Researcher: The target is a PF05899 family protein from Leptospira, possibly just one domain of it. Its site is a surface of strands and loops, faced by a 68-residue minibinder with three helices.

The target sequence is: MENQVYSGSSIVFMEAMDLSDVISYPIVDVIEGNPDAKIKVLRTKGARTGLMHVSVISAQPSKFHYKFKYDEAFQLIYGHLAILLDSGEQIEMKPGDILTVPAGHDSIFEIYEPSLKFVVVTCS

The starting binder is: SVEGMTAKQLLYFLAVIKANYPEVVNEEVAAIVDAWGDGEIDADKLTPEEVERLRQLAAEALEKVKQQ

Here is the predicted structure of the unmutated complex.
């Protein structure tokens, strides 16, 4: 069948912890350490909406600035991290924790130990 | 680096750049990522010239990200 059917509308399955085919995820606003982040992209677009970027992202102990340019939700799969938001709120996450942040917030991520998160980024 | 990436990896890399660093994305990259997300690109059928163009675009985007 033609190219269009499979990329944008596909059903994507990832076995747990299958991190084959990761690519580098560049983080440039580093405060401390080396994030050495890797990403596995599962989806870039929804079938009926604009951006729907679905991925798993790993990072190493580090501290870096991050701006939430789009609405984002993520769950920590393993590791330990904290996020300091521009509101002054600091959120510490342990495995299983879920955070959703609307677009427009500036933040600082601090990765305390090797961490992996499941991430959805979306906008209309 | 982008040198060892397959065609599919390059497409995903450009999508990552567009999602996280939209300010460094030109019209060509934006169009490619949109077409990829709409299922209009078959990565397995790209010519070597097309794959090399993707690599060039990815390298340029990464360089611009690093210059921020």
């Amino acid at each position: 069948m033609e190219n269009q059917v499979y990329s944008g509308s596909s059903i994507v399955f990832m076995e747990a912890m299958d991190l084959s085919d990761v690519i580098s995820y560049p983080i440039v606003d580093v405060i401390e350490g080396n994030p050495d982040a890797k990403i596995k992209v599962l989806r870039t677009k929804g079938a009926r909406t604009g951006l729907m970027h679905v991925s798993v992202i790993s990072a190493q102990p580090s501290k870096f600035h991050y701006k939430f340019k789009y609405d984002e939700a993520f769950q920590l799969i393993y590791g330990h991290l904290a996020i300091l938001l521009d509101s002054g709120e600091q959120i510490e996450m342990k495995p299983g924790d879920i955070l959703t942040v609307p677009a427009g917030h500036d933040s600082i991520f601090e990765i305390y130990e090797p961490s992996l998160k499941f991430v959805v980024v979306t906008c209309s | 680096s982008v040198e060892g990436m397959t065609a599919k990896q390059l497409l995903y890399f450009l999508a990552v750049i567009k999602a996280n660093y939209p300010e460094v994305v030109n019209e060509e990259v934006a169009a490619i990522v949109d077409a990829w997300g709409d299922g209009e690109i078959d990565a397995d059928k790209l010519t070597p010239e097309e794959v090399e163009r993707l690599r060039q675009l990815a390298a340029e985007a990464l360089e611009k990200v690093k210059q921020q």

Modeller: Everything said here about structures and binding comes from computational prediction, not measurement.

Researcher: The first mutant changes binder aspartate 34 to serine and leucine 62 to tyrosine. Asp34 grazes target Lys45, and Leu62 rests on target Pro26. How would you categorise the pair?

Modeller: Affinity-reducing, by prediction. No reliable binding arrangement emerges, so the starting design remains the current lead. Losing a charge near the lysine or crowding the proline could each be responsible.

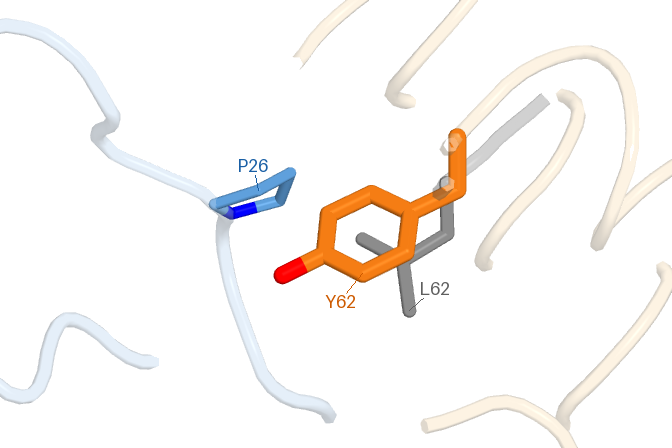
Leucine 62 to tyrosine beside target Pro26, with the old side chain gray, the new one orange and target residues blue. Only one of the repeated predictions is pictured each time, with dashes for its possible hydrogen bonds; the text goes by what most predictions agree on, which may be fewer bonds.

Researcher: Take glutamate 40 to glutamine with aspartate 42 to glutamate, in a binder loop where neither keeps steady contact. Would this mutant improve on the current lead?

Modeller: No, it's predicted to be a lateral change, and is not kept. Gln40 stays clear and Glu42 only brushes target Asn3, so these conservative substitutions probably alter little.

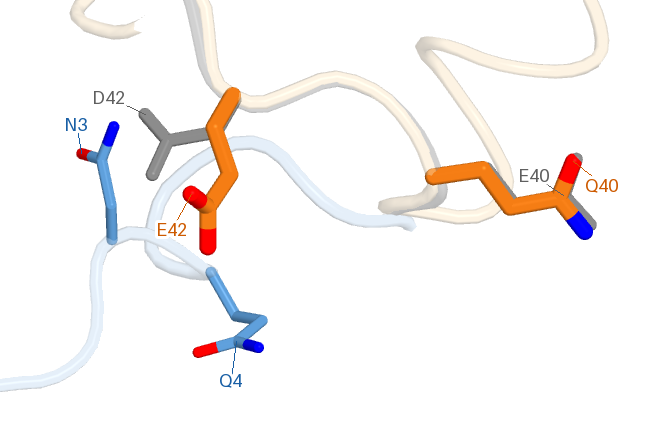
Glutamate 40 to glutamine and aspartate 42 to glutamate, with target Asn3 and Gln4.

Researcher: Binder Val16, in the first helix, sits against target Tyr25 and Ile39. Would valine 16 to histidine hurt the grip?

Modeller: Yes, it is expected to weaken binding, and the complex can't be modelled confidently. A larger, polar ring probably fits badly in this hydrophobic spot.

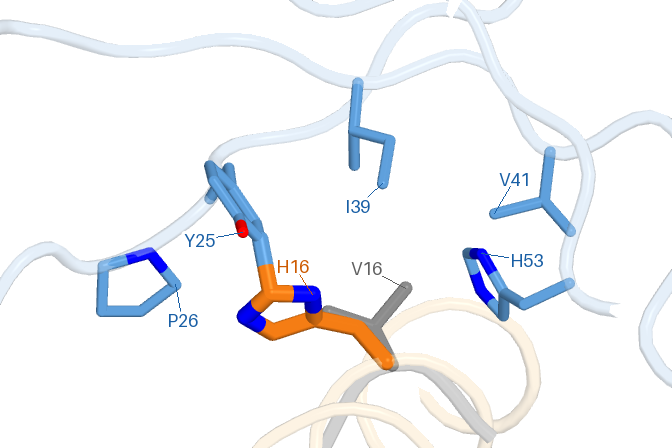
Valine 16 to histidine, with target Tyr25, Pro26, Ile39, Val41 and His53.

Researcher: Binder Tyr21 hydrogen-bonds to the backbone of target Pro26, and binder Val65 touches target Val28. Is tyrosine 21 to histidine with valine 65 to isoleucine stronger or weaker?

Modeller: Weaker, as predicted, with no dependable placement on the target. Histidine may be too short to make the tyrosine's hydrogen bond, though the bulkier isoleucine could also matter.

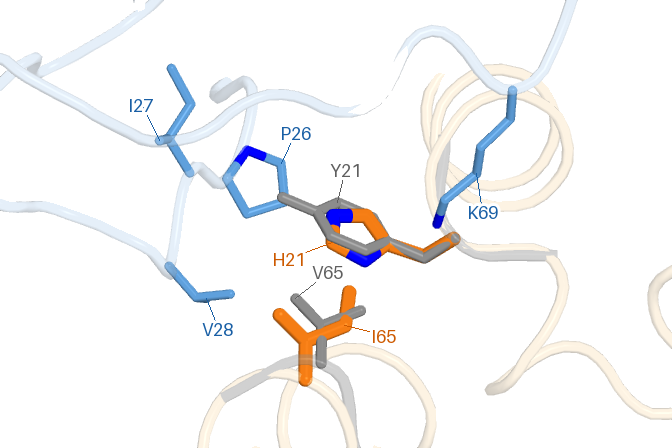
Tyrosine 21 to histidine and valine 65 to isoleucine, laid onto the earlier design's pose beside target Pro26, Ile27, Val28 and Lys69.

Researcher: Binder Ala19, in the first helix, lies against target His53. Should alanine 19 to valine go into affinity maturation?

Modeller: Yes, it boosts predicted binding greatly and becomes the current lead. Val19 keeps target His53 and reaches Tyr70, suggesting that its branched side chain fills space alanine leaves empty. Binder Tyr21 also gains target Val28, and binder Asp42 gains target Val5.

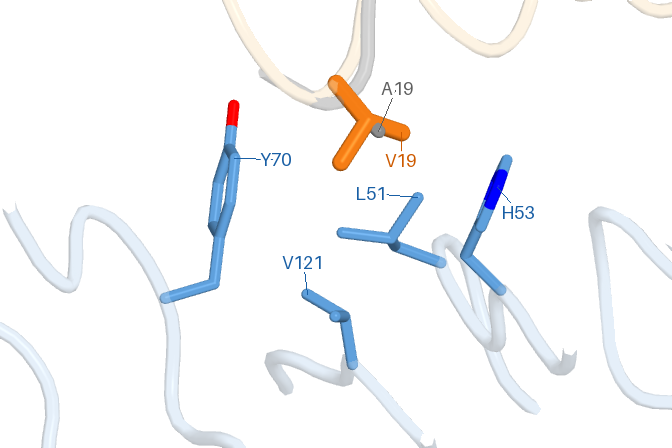
Alanine 19 to valine, with target Leu51, His53, Tyr70 and Val121.

Researcher: With binder Asp42 now on target Val5, is aspartate 42 to glycine a gain or a loss?

Modeller: A predicted loss. That contact disappears, as does the packing of binder Val19 on target Tyr70 and binder Tyr21 on target Pro26. Glycine may loosen the loop and shift how the binder sits.

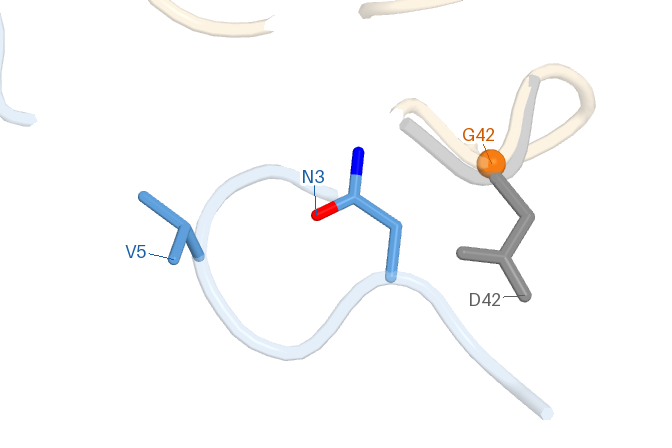
Aspartate 42 to glycine, with target Asn3 and Val5.

Researcher: Binder Trp36, in the second helix, leans on target Tyr6. How would you categorise tryptophan 36 to aspartate?

Modeller: As affinity-reducing in the model. Asp36 has no lasting contact, binder Gly37 loses its backbone hydrogen bond to target Gly8, and binder Asp42 leaves target Val5. A small, charged side chain probably can't replace the broad aromatic surface holding this target loop.

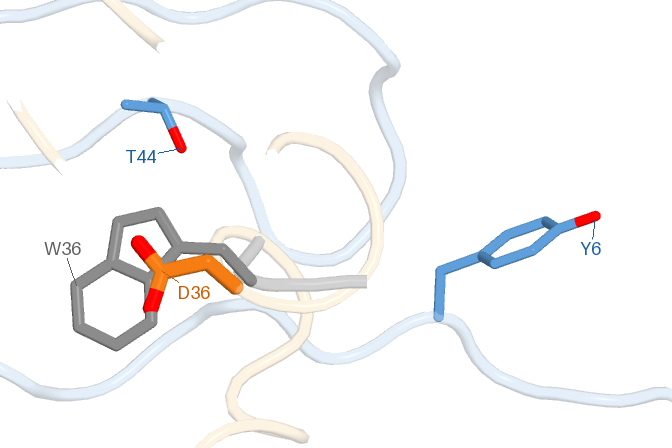
Tryptophan 36 to aspartate, with target Tyr6 and Thr44.

Researcher: Binder Gly39, in a loop, skims target Val5, Tyr6 and Ser7. Would glycine 39 to phenylalanine be an improvement?

Modeller: No, a predicted setback. Phe39 meets target Gly8, Ser9 and Ser10, but the backbone bond from binder Gly37 is lost, as is packing by binder Tyr21 and Asp42. The ring may displace the target loop, or the binder's turn may need glycine's flexibility.

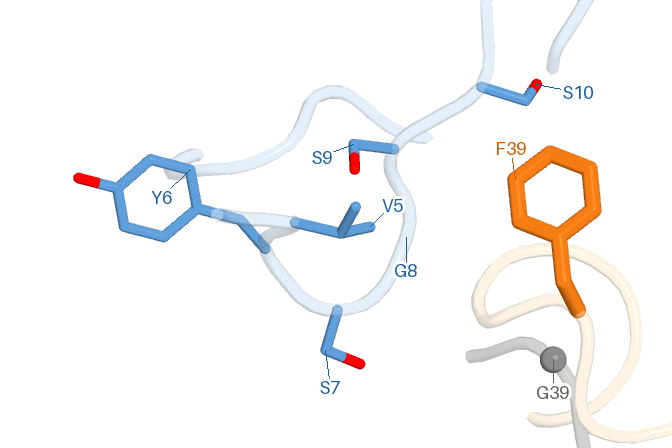
Glycine 39 to phenylalanine, with the target stretch from Val5 to Ser10.

Researcher: In the first helix, binder Tyr12 covers target Val41 and Thr44, and binder Phe13 covers target Ile23 and Pro26. Would tyrosine 12 to aspartate with phenylalanine 13 to glutamine hurt the grip?

Modeller: No, the predicted grip improves, making this the current lead. Asp12 retains target Val41, while Gln13 retains target Ile23 and hydrogen-bonds to the Ser24 backbone. Binder Val65 gains target Pro26, although binder Pro22, Asp42 and Leu62 lose contacts. The hydrogen bond or the reduced bulk may help, but neither substitution can take the credit alone.

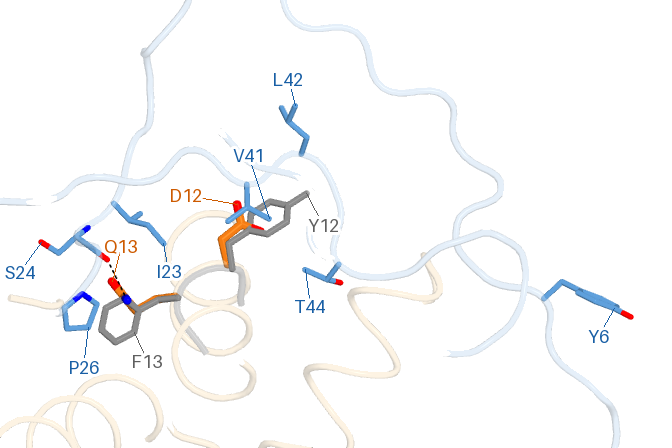
Tyrosine 12 to aspartate and phenylalanine 13 to glutamine, with target residues including Ile23, Ser24, Pro26, Val41 and Thr44.

Researcher: Binder Asn20 packs against and hydrogen-bonds to target Tyr25, while its backbone bonds to target Lys69. Is asparagine 20 to tyrosine stronger or weaker?

Modeller: Stronger, by prediction, and it becomes the current lead. Tyr20 gives up the hydrogen bond to target Tyr25 but packs on both Tyr25 and Tyr66, keeping the backbone bond. Binder Val19 gains target Val121 and binder Pro22 regains target Lys69, though binder Val16 leaves Tyr25. An aromatic ring probably fills this tyrosine-lined space better than a short amide.

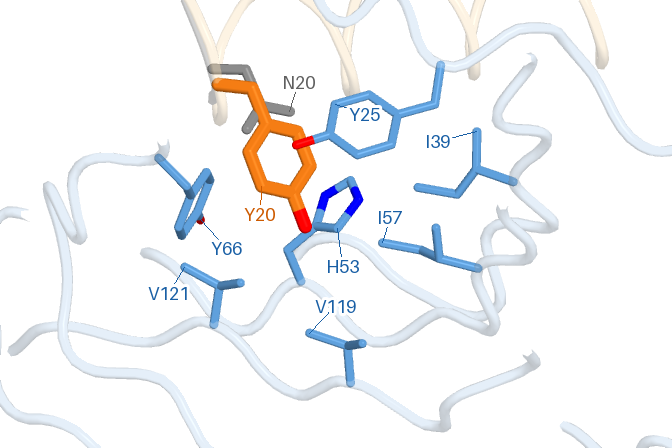
Asparagine 20 to tyrosine, with target residues including Tyr25, Tyr66 and Val121.

Researcher: Consider tyrosine 20 to aspartate with tryptophan 36 to tyrosine, replacing the binder rings on target Tyr25 and Tyr66 and on target Tyr6. Should they go into maturation?

Modeller: No, they undermine predicted binding. Asp20 hydrogen-bonds to target Tyr25 but misses Tyr66, and Tyr36 fails to hold target Tyr6. Binder Val19 also loses target Leu51 and Val121. Lost packing at either position could explain it.

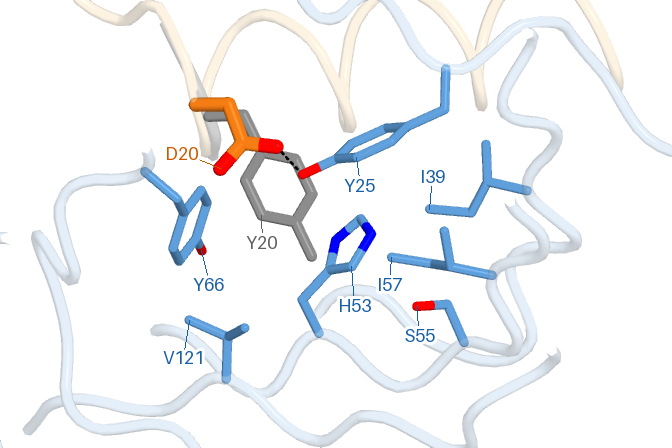
Tyrosine 20 to aspartate, with target residues including Tyr25, Tyr66 and Val121.

Researcher: Binder Ala61, in the third helix, has no regular target partner. Is alanine 61 to leucine a gain or a loss?

Modeller: Seemingly neither, a predicted wash, so the current lead stands. Leucine doesn't engage the target either, so its extra hydrophobic surface presumably adds nothing.

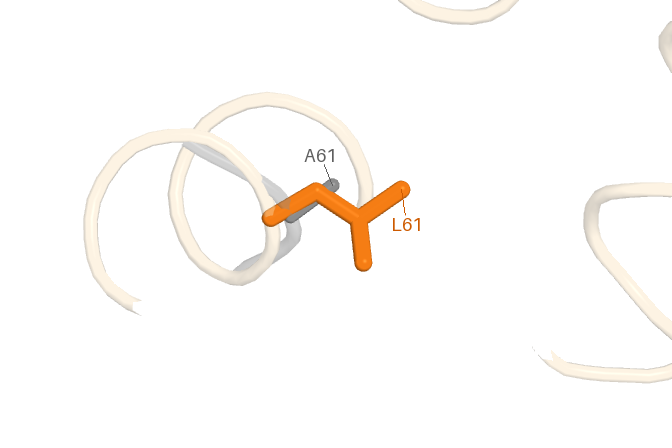
Alanine 61 to leucine, with no target residue near enough to draw.

Researcher: Binder Lys8 grazes target Val41, and binder Glu23 forms a salt bridge with target Lys69. How would you categorise lysine 8 to isoleucine with glutamate 23 to tyrosine?

Modeller: Affinity-reducing, the model suggests. Neither new residue holds a contact. Losing the salt bridge is the likelier cause, although the substitutions aren't separated here.

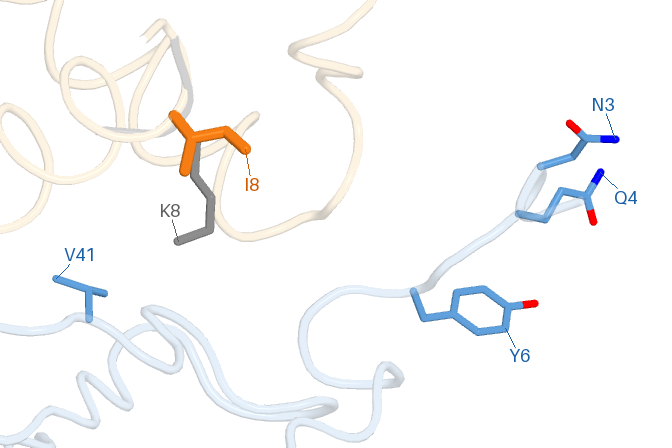
Lysine 8 to isoleucine, with target Asn3, Gln4, Tyr6 and Val41.

Researcher: Binder Val65, in the third helix, now rests on target Pro26. Would valine 65 to methionine be an improvement?

Modeller: No, a computed setback. Met65 reaches both Pro26 and Val28 on the target, so the contacts don't explain it. Fixing a long, flexible side chain in place may cost more than it returns.

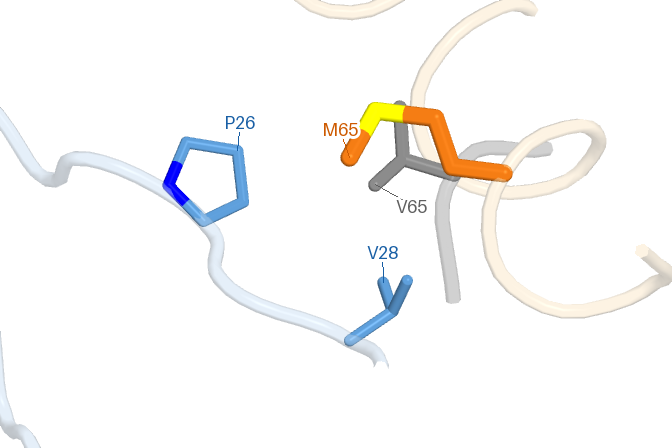
Valine 65 to methionine, with target Pro26 and Val28.

Researcher: Binder Gln13 touches target Ile23 and bonds to the Ser24 backbone, while binder Leu62 only brushes target Pro26. Would glutamine 13 to asparagine with leucine 62 to arginine hurt the grip?

Modeller: Yes, the modelled grip weakens. Asn13 merely skims its partners, and binder Met5 leaves target Ile23, although Arg62 gains a hydrogen bond to target Ser24. Asparagine may be too short, but arginine could share the blame.

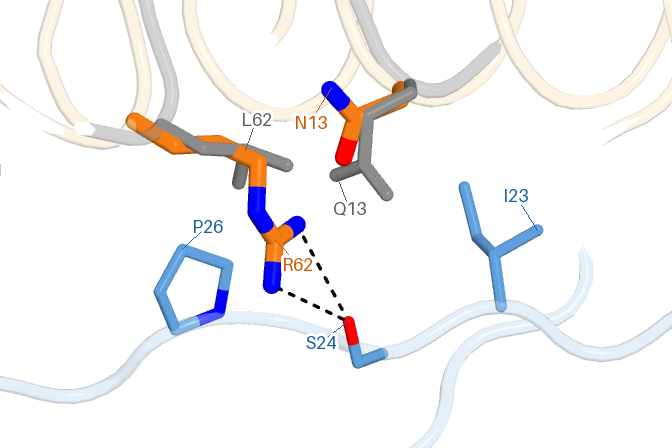
Glutamine 13 to asparagine and leucine 62 to arginine, with target Ile23, Ser24 and Pro26.

Researcher: Binder Tyr20 meets target Tyr25 and Tyr66, and binder Glu23 pairs with target Lys69. Is tyrosine 20 to methionine with glutamate 23 to isoleucine stronger or weaker?

Modeller: Weaker, in the prediction. Met20 lies on target Tyr25 and Pro26, missing Tyr66, and Ile23 can't form the salt bridge. Binder Val19 loses target Val121, and binder Pro22 loses target Lys69. Either the ring or the charge may be what's missed.

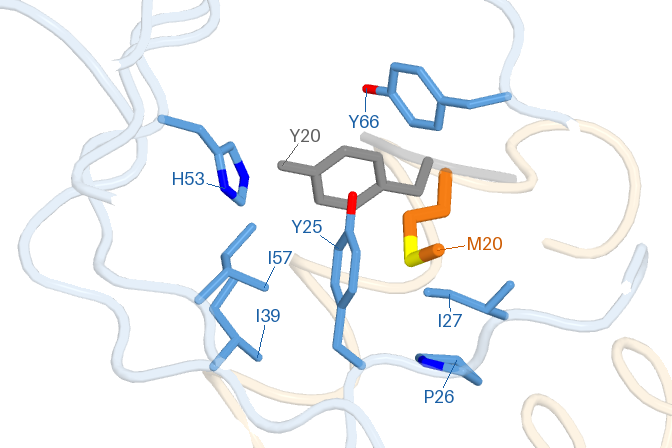
Tyrosine 20 to methionine, with target residues including Tyr25, Pro26 and Tyr66.

Researcher: What about tyrosine 20 to asparagine with tryptophan 36 to histidine? Those binder rings contact target Tyr25 and Tyr66, and target Tyr6, respectively. Should this pair go forward?

Modeller: No, it lowers expected binding. Asn20 recovers its hydrogen bond to target Tyr25 but loses Tyr66, and His36 doesn't hold target Tyr6. Undoing the earlier gain at position 20 probably contributes, and the smaller ring at 36 may too.

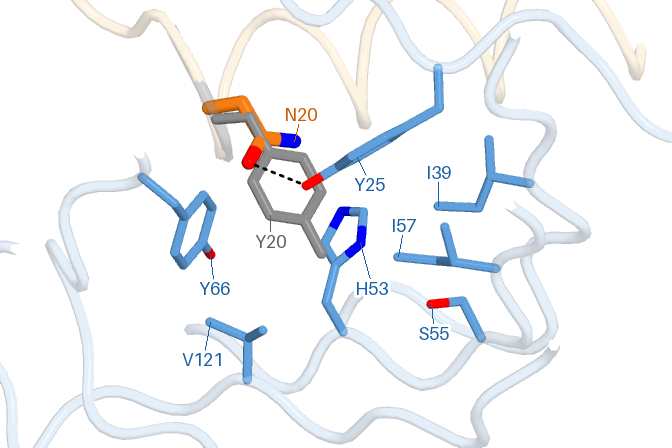
Tyrosine 20 to asparagine, with target residues including Tyr25, Tyr66 and Val121.

Researcher: Binder Lys8 has only its glancing contact with target Val41. Is lysine 8 to alanine a gain or a loss?

Modeller: A wash, by prediction, and it isn't kept. Ala8 has no steady contact, and binder Asp34 loses a salt bridge with target Lys45 without evident cost. The lysine seems dispensable, which points further towards Glu23 as the important loss in the earlier pair.

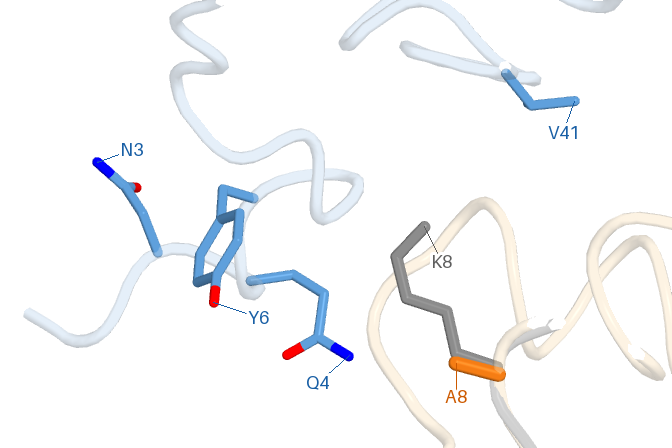
Lysine 8 to alanine, with target Asn3, Gln4, Tyr6 and Val41.

Researcher: Which design is best overall?

Modeller: The one combining alanine 19 to valine, tyrosine 12 to aspartate, phenylalanine 13 to glutamine and asparagine 20 to tyrosine. Its predicted binding is far better than the start's, and its interface is modelled confidently.

Its sequence is: SVEGMTAKQLLDQLAVIKVYYPEVVNEEVAAIVDAWGDGEIDADKLTPEEVERLRQLAAEALEKVKQQ

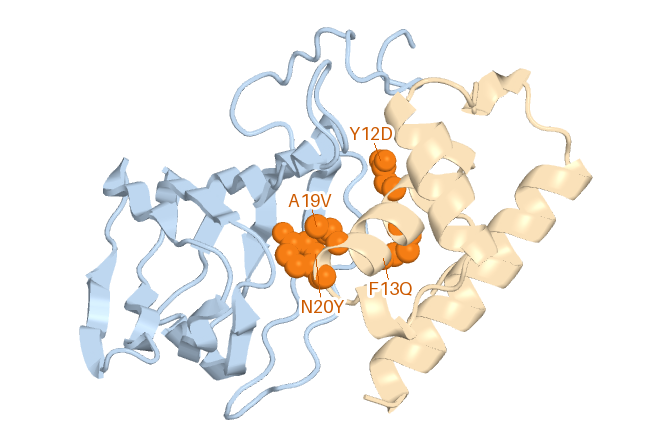
The final complex, with the target pale blue, the binder pale orange and side chains that differ from the start as orange spheres.

Researcher: So what does this target want from a binder?

Modeller: The predictions favor a first helix with snug hydrophobic packing: Val16 on target Ile39, Val19 among target Leu51, His53, Tyr70 and Val121, and aromatic Tyr20 against target Tyr25 and Tyr66. Binder positions 12 and 13 do better as aspartate and glutamine than as an aromatic pair, with glutamine reaching the target's Ser24 backbone.

Around that core, they favor binder Trp36 on target Tyr6 and compact Val65 on target Pro26. Binder Tyr21, bonded to the Pro26 backbone, and Glu23, paired with target Lys69, also look worth keeping, though that evidence comes from double mutants.

They disfavor histidine at binder position 16, smaller rings or aspartate at 36, a bulky ring at 39, glycine at 42 and methionine at 65. An added contact alone is no guarantee of better predicted binding, especially when it disturbs existing ones.